The target is an ACT domain-containing protein.

Target sequence: MKDLKVSLENRPGTLADLSEALGKAGVNIEGICGFAYEDRGGEDSEFITHIAHILVDDSVSAKKVLKSAGIKVDDEREALVIDVKDRPGELAMVTRRISDAGINIEYFYTATRTRMVLGVTDPKNARTLLGVRFAPA

Starting nanobody, numbered sequentially along the chain: QVQLVESGGGLVQPGGSLRLSCAASGSISSLNIMGWYRQAPGEQRESVASMNSLGKTKYADSVKGRFTISRDNAKNTVALQMNSLKPEDTAVYYCHALDIWIGAEYHYWGQGTQVTVSS

Computed backbone of the complex, before any changes:
Amino acid sequence: MKDLKVSLENRPGTLADLSEALGKAGVNIEGICGFAYEDRGGEDSEFITHIAHILVDDSVSAKKVLKSAGIKVDDEREALVIDVKDRPGELAMVTRRISDAGINIEYFYTATRTRMVLGVTDPKNARTLLGVRFAPA
Amino acid sequence: QVQLVESGGGLVQPGGSLRLSCAASGSISSLNIMGWYRQAPGEQRESVASMNSLGKTKYADSVKGRFTISRDNAKNTVALQMNSLKPEDTAVYYCHALDIWIGAEYHYWGQGTQVTVSS
């Protein structure tokens, strides 16, 4: 799966426009998060950049759809997606295993169907460590 | 990783113009923010102009109306058109790029290009 990085204007409807464009094309949003970045170089509120990370299975189709809707995809990267059972302690077990291997988690967010997206310093070793749960399935 | 290379600096008389260019390499897509900083001898580095990936721009008050930032995403370049140059604009100009991800900011700097405004 791919994590698409998208810049959105800070105004009503921007996420709805993105979601509608993908939905009309049959592209499922497998996970999503959003945050705002303020440039330290000024007090201009119009220079706030809103970033969305969008997990998709077919990044080629998703990028084409978003471009046609006037929505720019800034970048993409391979996503490490893990299954985490929806009960107490399950995330702790998985993240402790990653920590014990000396792998840092640089970012994370939830995905649909009780999954997590992890950004890690050593994705090859993380995939090996967690093997079957991260294999192409 | 992104590498930035500036060009277009030089010596110019007051009232003249220069165009700075910066080429980004190693990037597949647009960086979130690209812009220009400058540093005169004995001074702190200061922001001159910035453009985000949505085309929004920001300028230092001292350069508004004289400088124009532009971006060519197909070439991964950012440029600064500097008009009506003043001796106070004399500095080393640095290209800056910012790659923003959840939980991380990656700042990239060029080596700088000298701009000298002198009669």
């Amino acid at each position: 799966m791919k994590d698409l990085k998208v810049s959105l204007e800070n105004r009503p409807g921007t996420l709805a426009d993105l979601s509608e464009a993908l939905g009309k094309a049959g592209v499922n949003i497998e996970g999503i998060c959003g945050f705002a970045y303020e440039d330290r170089g000024g007090e201009d509120s119009e220079f706030i950049t809103h970033i969305a990370h969008i997990l998709v299975d077919d990044s080629v189709s998703a990028k084409k759809v978003l471009k046609s809707a006037g929505i720019k995809v800034d970048d993409e990267r391979e996503a490490l997606v893990i299954d985490v059972k929806d009960r107490p302690g399950e995330l702790a077990m998985v993240t402790r295993r990653i920590s014990d291997a000396g792998i840092n988690i640089e970012y994370f967010y939830t995905a649909t169907r009780t999954r997590m997206v992890l950004g890690v310093t050593d994705p090859k070793n993380a995939r090996t460590l967690l093997g079957v749960r991260f294999a192409p399935a | 990783q992104v590498q930035l290379v500036e060009s277009g600096g030089g010596l110019v008389q007051p009232g003249g113009s220069l165009r700075l260019s910066c080429a980004a390499s190693g990037s597949i897509s647009s960086l979130n923010i690209m812009g220009w900083y400058r540093q005169a001898p004995g001074e702190q580095r200061e922001s001159v102009a910035s453009m985000n990936s949505l085309g929004k721009t920001k300028y230092a008050d001292s350069v508004k109306g004289r400088f124009t930032i532009s971006r060519d995403n197909a070439k991964n370049t950012v440029a600064l058109q500097m008009n009506s140059l003043k001796p106070e604009d004399t500095a080393v100009y640095y290209c800056h790029a910012l790659d923003i991800w959840i939980g991380a900011e990656y700042h990239y700097w060029g080596q700088g290009t000298q701009v000298t405004v002198s009669s």

None of these binders has been made or assayed; structures and outcomes alike are computed.

With valine in place of the binder's Leu98, predicted affinity is on a par with that of the starting nanobody, the first reference. This CDR3 leucine rests against the target's Tyr37, which the shorter valine only grazes. The contact seems to contribute little, and leucine stays.

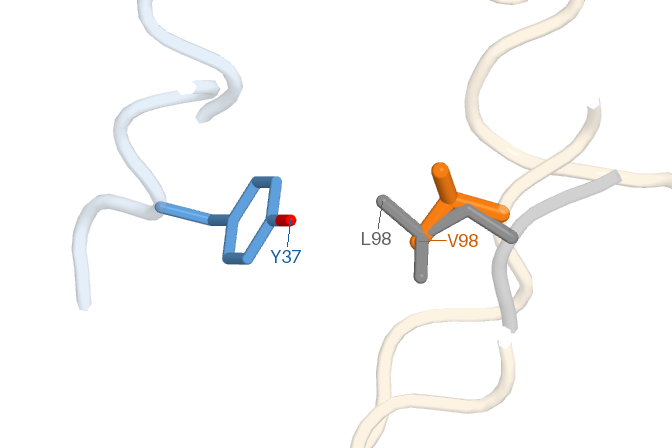
Valine (orange) in place of Leu98 (gray), with the target's Tyr37 (blue). Here and below, any dashes link polar atoms that lie close in one sampled model; some don't hold up in repeat predictions, and the text doesn't count them.

Versus the reference, the variant with arginine in place of Lys56, leucine in place of Asp99 and methionine in place of Ile100 is predicted to be the weaker binder. Lys56 in CDR2 lies against the target's Phe47. In CDR3, Asp99 forms a salt bridge with target Lys5, and Ile100 meets target Phe35 and Tyr37. Losing the charge pair is a plausible cost, but the variant has no reliable model and the substitutions cannot be judged separately.

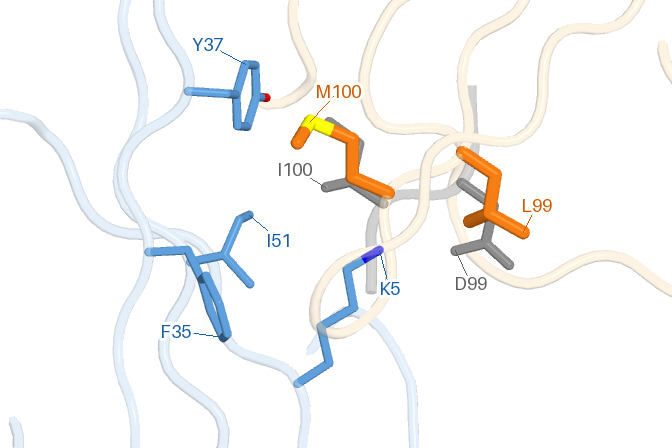
Methionine in place of Ile100 and leucine in place of Asp99, with target Lys5, Phe35, Tyr37 and Ile51.

The computed outcome of proline in place of Ile100 and tryptophan in place of Ile102 is a large loss of binding. These CDR3 isoleucines make backbone hydrogen bonds to target Lys5 and His53, respectively, and Ile102 nestles among target Phe35, His53 and Tyr107. Proline may distort the backbone and tryptophan may be too bulky, though the variant's placement is too uncertain to confirm either idea.

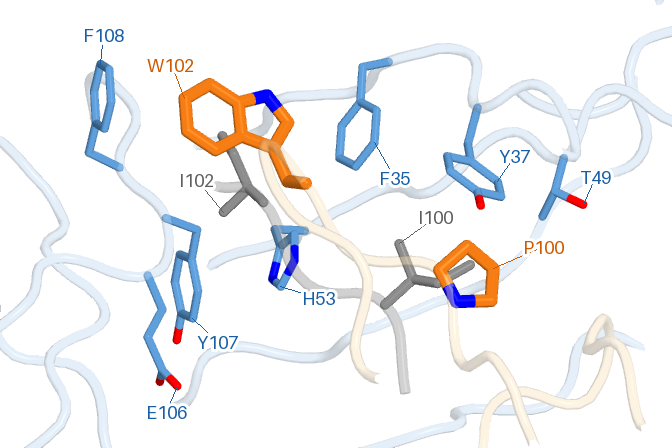
Tryptophan in place of Ile102 and proline in place of Ile100, with target Phe35, Tyr37, His53 and Tyr107.

With valine in place of Thr57, the binder's modelled hold on the target is essentially unchanged. Either CDR2 residue only brushes the target's Phe47, so the hydroxyl appears unimportant for binding. The reference stands.

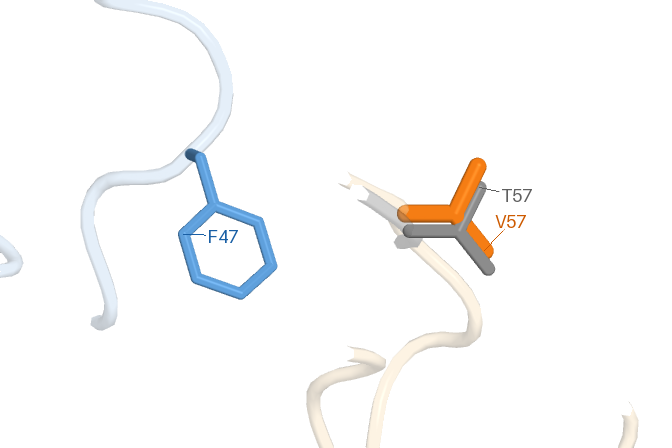
Valine in place of Thr57, with target Phe47.

With tyrosine in place of Asn32 and leucine in place of Ile102, the binder is expected to lose affinity relative to the reference. Asn32 in CDR1 hydrogen-bonds to target Lys5 and Asp74, an arrangement that a large ring might not reproduce. Leucine branches differently from isoleucine and could fit less well against target Phe35, His53 and Tyr107. Without a dependable structure, the cause remains open.

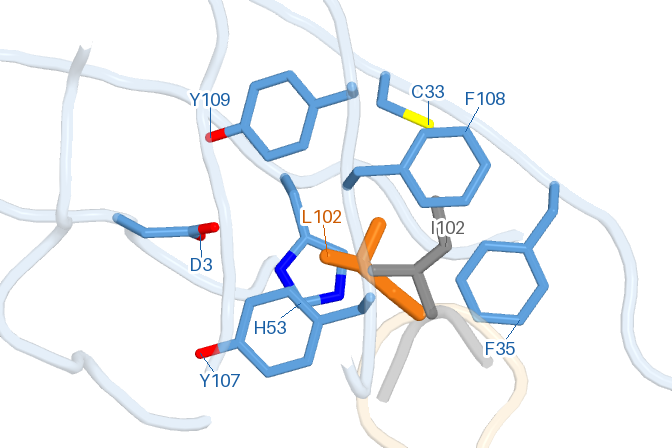
Leucine in place of Ile102, with target residues including Phe35, His53 and Tyr107.

The variant with threonine in place of Ser30 is predicted to bind more strongly than the reference. This CDR1 position keeps its hydrogen bond to target Lys72 and its backbone pairing with target Asp74, and now also packs against Asp74. The extra methyl group probably adds contact without sacrificing the hydroxyl. This variant becomes the reference.

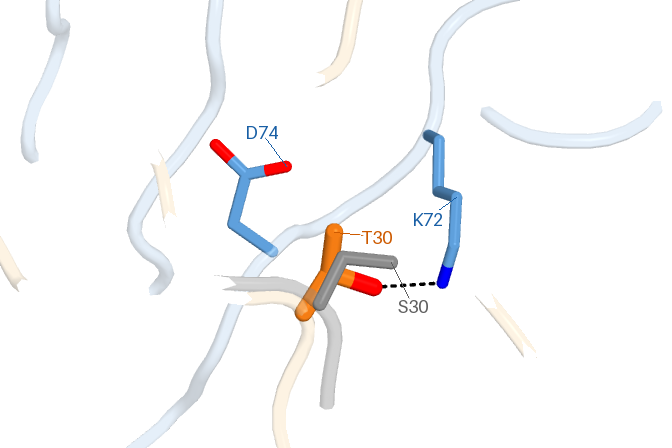
Threonine in place of Ser30, with target Lys72 and Asp74.

The predicted outcome of asparagine in place of Ser53 and serine in place of Lys56, both in CDR2, is a gain in binding. Ser53 hydrogen-bonds to target Ser7, whereas the longer amide reaches target Asp74 as well. The binder's Asn32 also gains a bond to Ser7, and Ser56 remains against target Phe47. The richer polar network may explain the gain, although neither substitution is tested alone. Both carry forward.

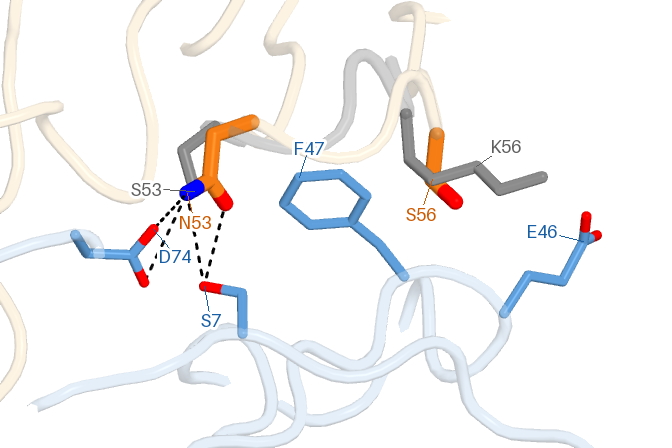
Asparagine in place of Ser53 and serine in place of Lys56, with target Ser7, Phe47 and Asp74.

With glutamate in place of Ile33, phenylalanine in place of Leu54 and arginine in place of Ile100, the binder's computed hold is far weaker. In the reference, Ile33 in CDR1 contacts target Tyr37 and Phe47, Leu54 in CDR2 lies along target Ser7 to Glu9, and Ile100 meets target Phe35, Tyr37 and Ile51. Burying charges against the largely nonpolar partners of the isoleucines is likely costly, but no trustworthy model emerges, and the phenylalanine may also contribute.

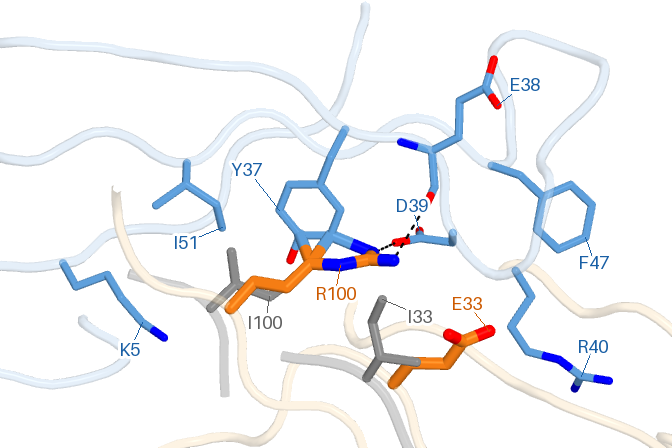
Arginine in place of Ile100 and glutamate in place of Ile33, with target Lys5, Tyr37, Phe47 and Ile51.

With glycine in place of Ser29, the binder shows a predicted gain in affinity. The CDR1 serine touches and hydrogen-bonds to target Asp75, while glycine bonds to it through the backbone. Removing the side chain may let the loop settle more comfortably, though the contacts alone do not explain the gain. Gly29 joins the reference.

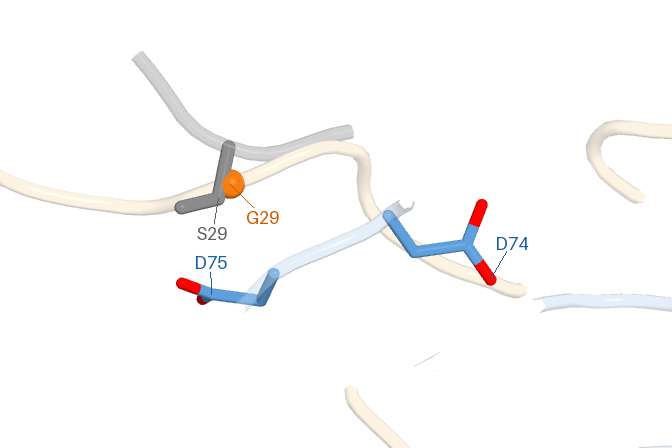
Glycine in place of Ser29, with target Asp74 and Asp75.

Versus the reference, the variant with valine in place of Thr30 is expected to be the weaker binder. Valine has nearly the same shape and preserves both the packing and the backbone pairing with target Asp74, but loses the hydrogen bond to target Lys72. Threonine's advantage therefore seems to need the hydroxyl as well as the methyl group, and Thr30 stays.

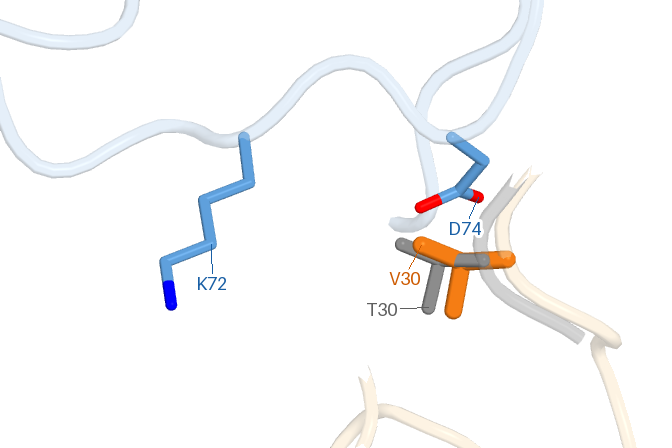
Valine in place of Thr30, with target Lys72 and Asp74.

The modelled outcome of leucine in place of Met51 is no real change in binding. Both hydrophobic residues make only glancing contact with target Phe47 from CDR2, so little seems to be at stake. Methionine is retained.

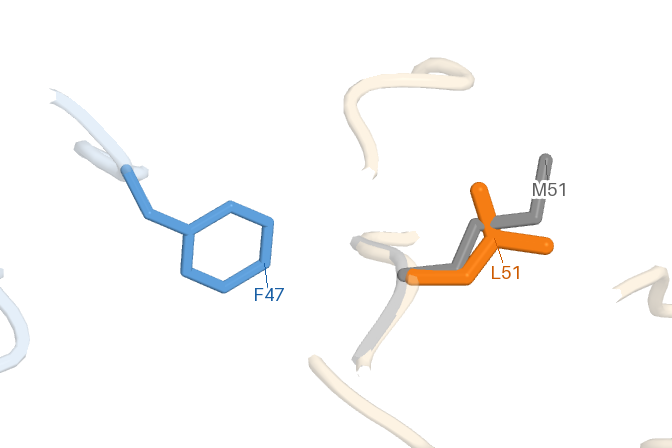
Leucine in place of Met51, with target Phe47.

With lysine in place of Ser50, glutamine in place of Asn52 and valine in place of Glu105, the binder's predicted hold is stronger. Both CDR2 positions still contact target Phe47, but their longer side chains reach further: Lys50 forms a salt bridge with target Asp39, and Gln52 hydrogen-bonds to target Thr49 and the backbone of Ile48. Val105 in CDR3 rests on target Tyr37, as the glutamate does in the reference.

Nearby, the binder's Leu98 shifts from Tyr37 to Asp39, its Ile33 leaves Tyr37, its Ile100 gains contact with Thr49, and its Asn32 picks up a hydrogen bond to target Asp74. The new polar interactions plausibly help, but no single substitution can be credited. All three enter the reference.

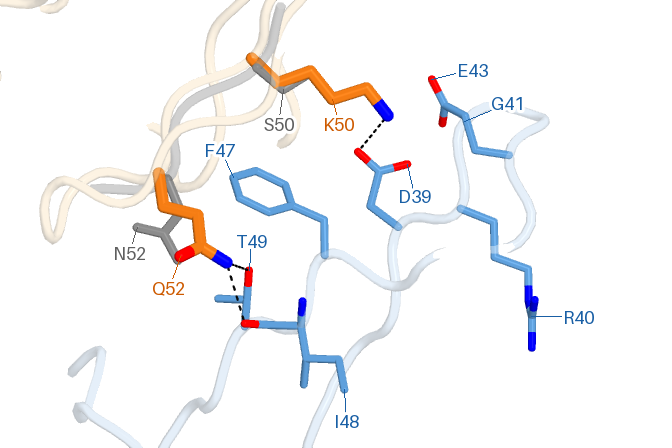
Glutamine in place of Asn52 and lysine in place of Ser50, with target Asp39, Phe47, Ile48 and Thr49.

With valine in place of Leu98 in this new background, computed affinity is about level with the reference. Leucine now lies against target Asp39, whereas valine lies against target Tyr37. One contact apparently offsets the other, and leucine is kept.

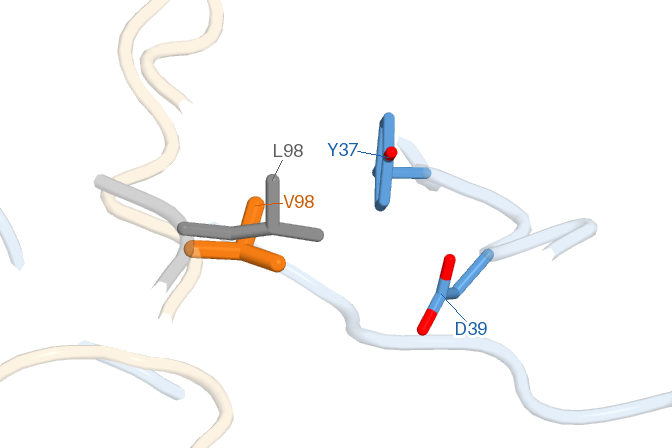
Valine in place of Leu98, with target Tyr37 and Asp39.

The variant with tyrosine in place of Gly29 is predicted to be a much weaker binder than the reference. Glycine by now only skims target Asp74 and Asp75, while tyrosine presses against Asp75. That added contact does not explain the loss. Since glycine also outperforms serine, the loop may need its small size or backbone freedom.

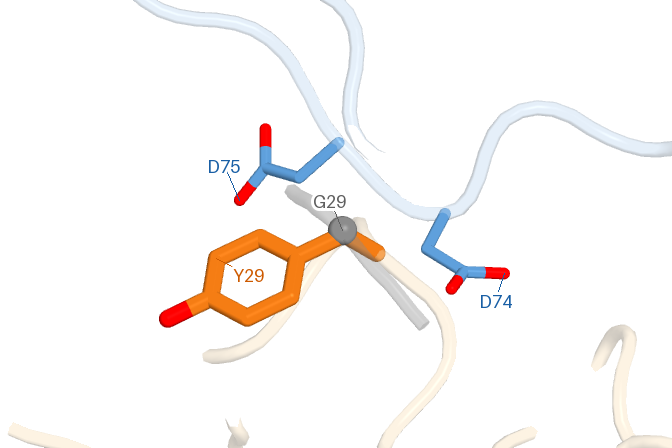
Tyrosine in place of Gly29, with target Asp74 and Asp75.

The expected outcome of alanine in place of Ser56 is no appreciable change in binding. Serine at this stage hardly reaches target Phe47, and alanine's closer contact with the ring brings no evident benefit. Serine remains.

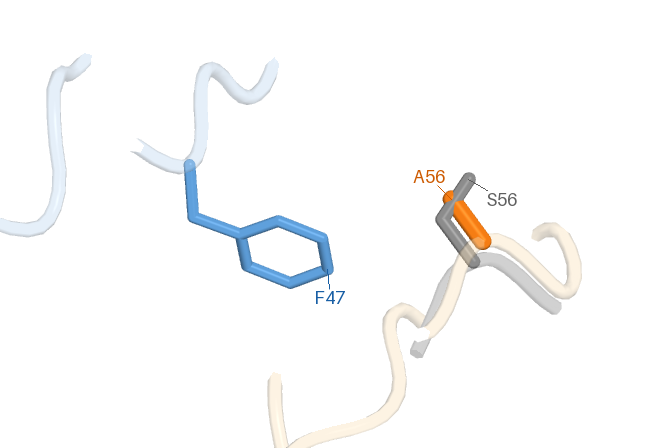
Alanine in place of Ser56, with target Phe47.

The best design overall carries Gly29, Thr30, Lys50, Gln52, Asn53, Ser56 and Val105. It is predicted to bind far better than the starting nanobody, and its interface is modelled with confidence.

Final sequence: QVQLVESGGGLVQPGGSLRLSCAASGSIGTLNIMGWYRQAPGEQRESVAKMQNLGSTKYADSVKGRFTISRDNAKNTVALQMNSLKPEDTAVYYCHALDIWIGAVYHYWGQGTQVTVSS

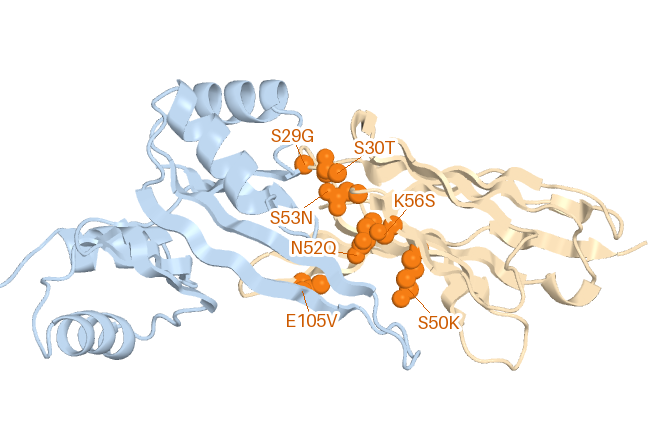
The final complex, with the target pale blue, the binder pale orange and the side chains that differ from the start as orange spheres.

Against this target, the predictions favor a hydrophobic CDR3 supported by well-placed polar groups. The binder's Ile100, Trp101 and Ile102 cover a surface that includes target Phe35, Tyr37 and His53, while its Asp99 pairs with target Lys5 and its Ile33 rests on target Phe47. Amides at binder positions 32 and 53 suit target Ser7 and Asp74. Lys50 and Gln52, favored as a set with Val105, supply a positive charge for target Asp39 and hydrogen bonds to target Ile48 and Thr49. The clearest individual preferences are glycine at 29 and threonine at 30, although the latter's bond to target Lys72 is absent from the final model.

Binder positions 51, 56, 57 and 98 tolerate conservative substitutions. The predictions disfavor a bulky ring at 29 and loss of the hydroxyl at 30. On the less certain evidence of combined substitutions, they also argue against charges at 33 or 100, proline at 100, extra bulk at 32 or 102, and removal of the acid at 99.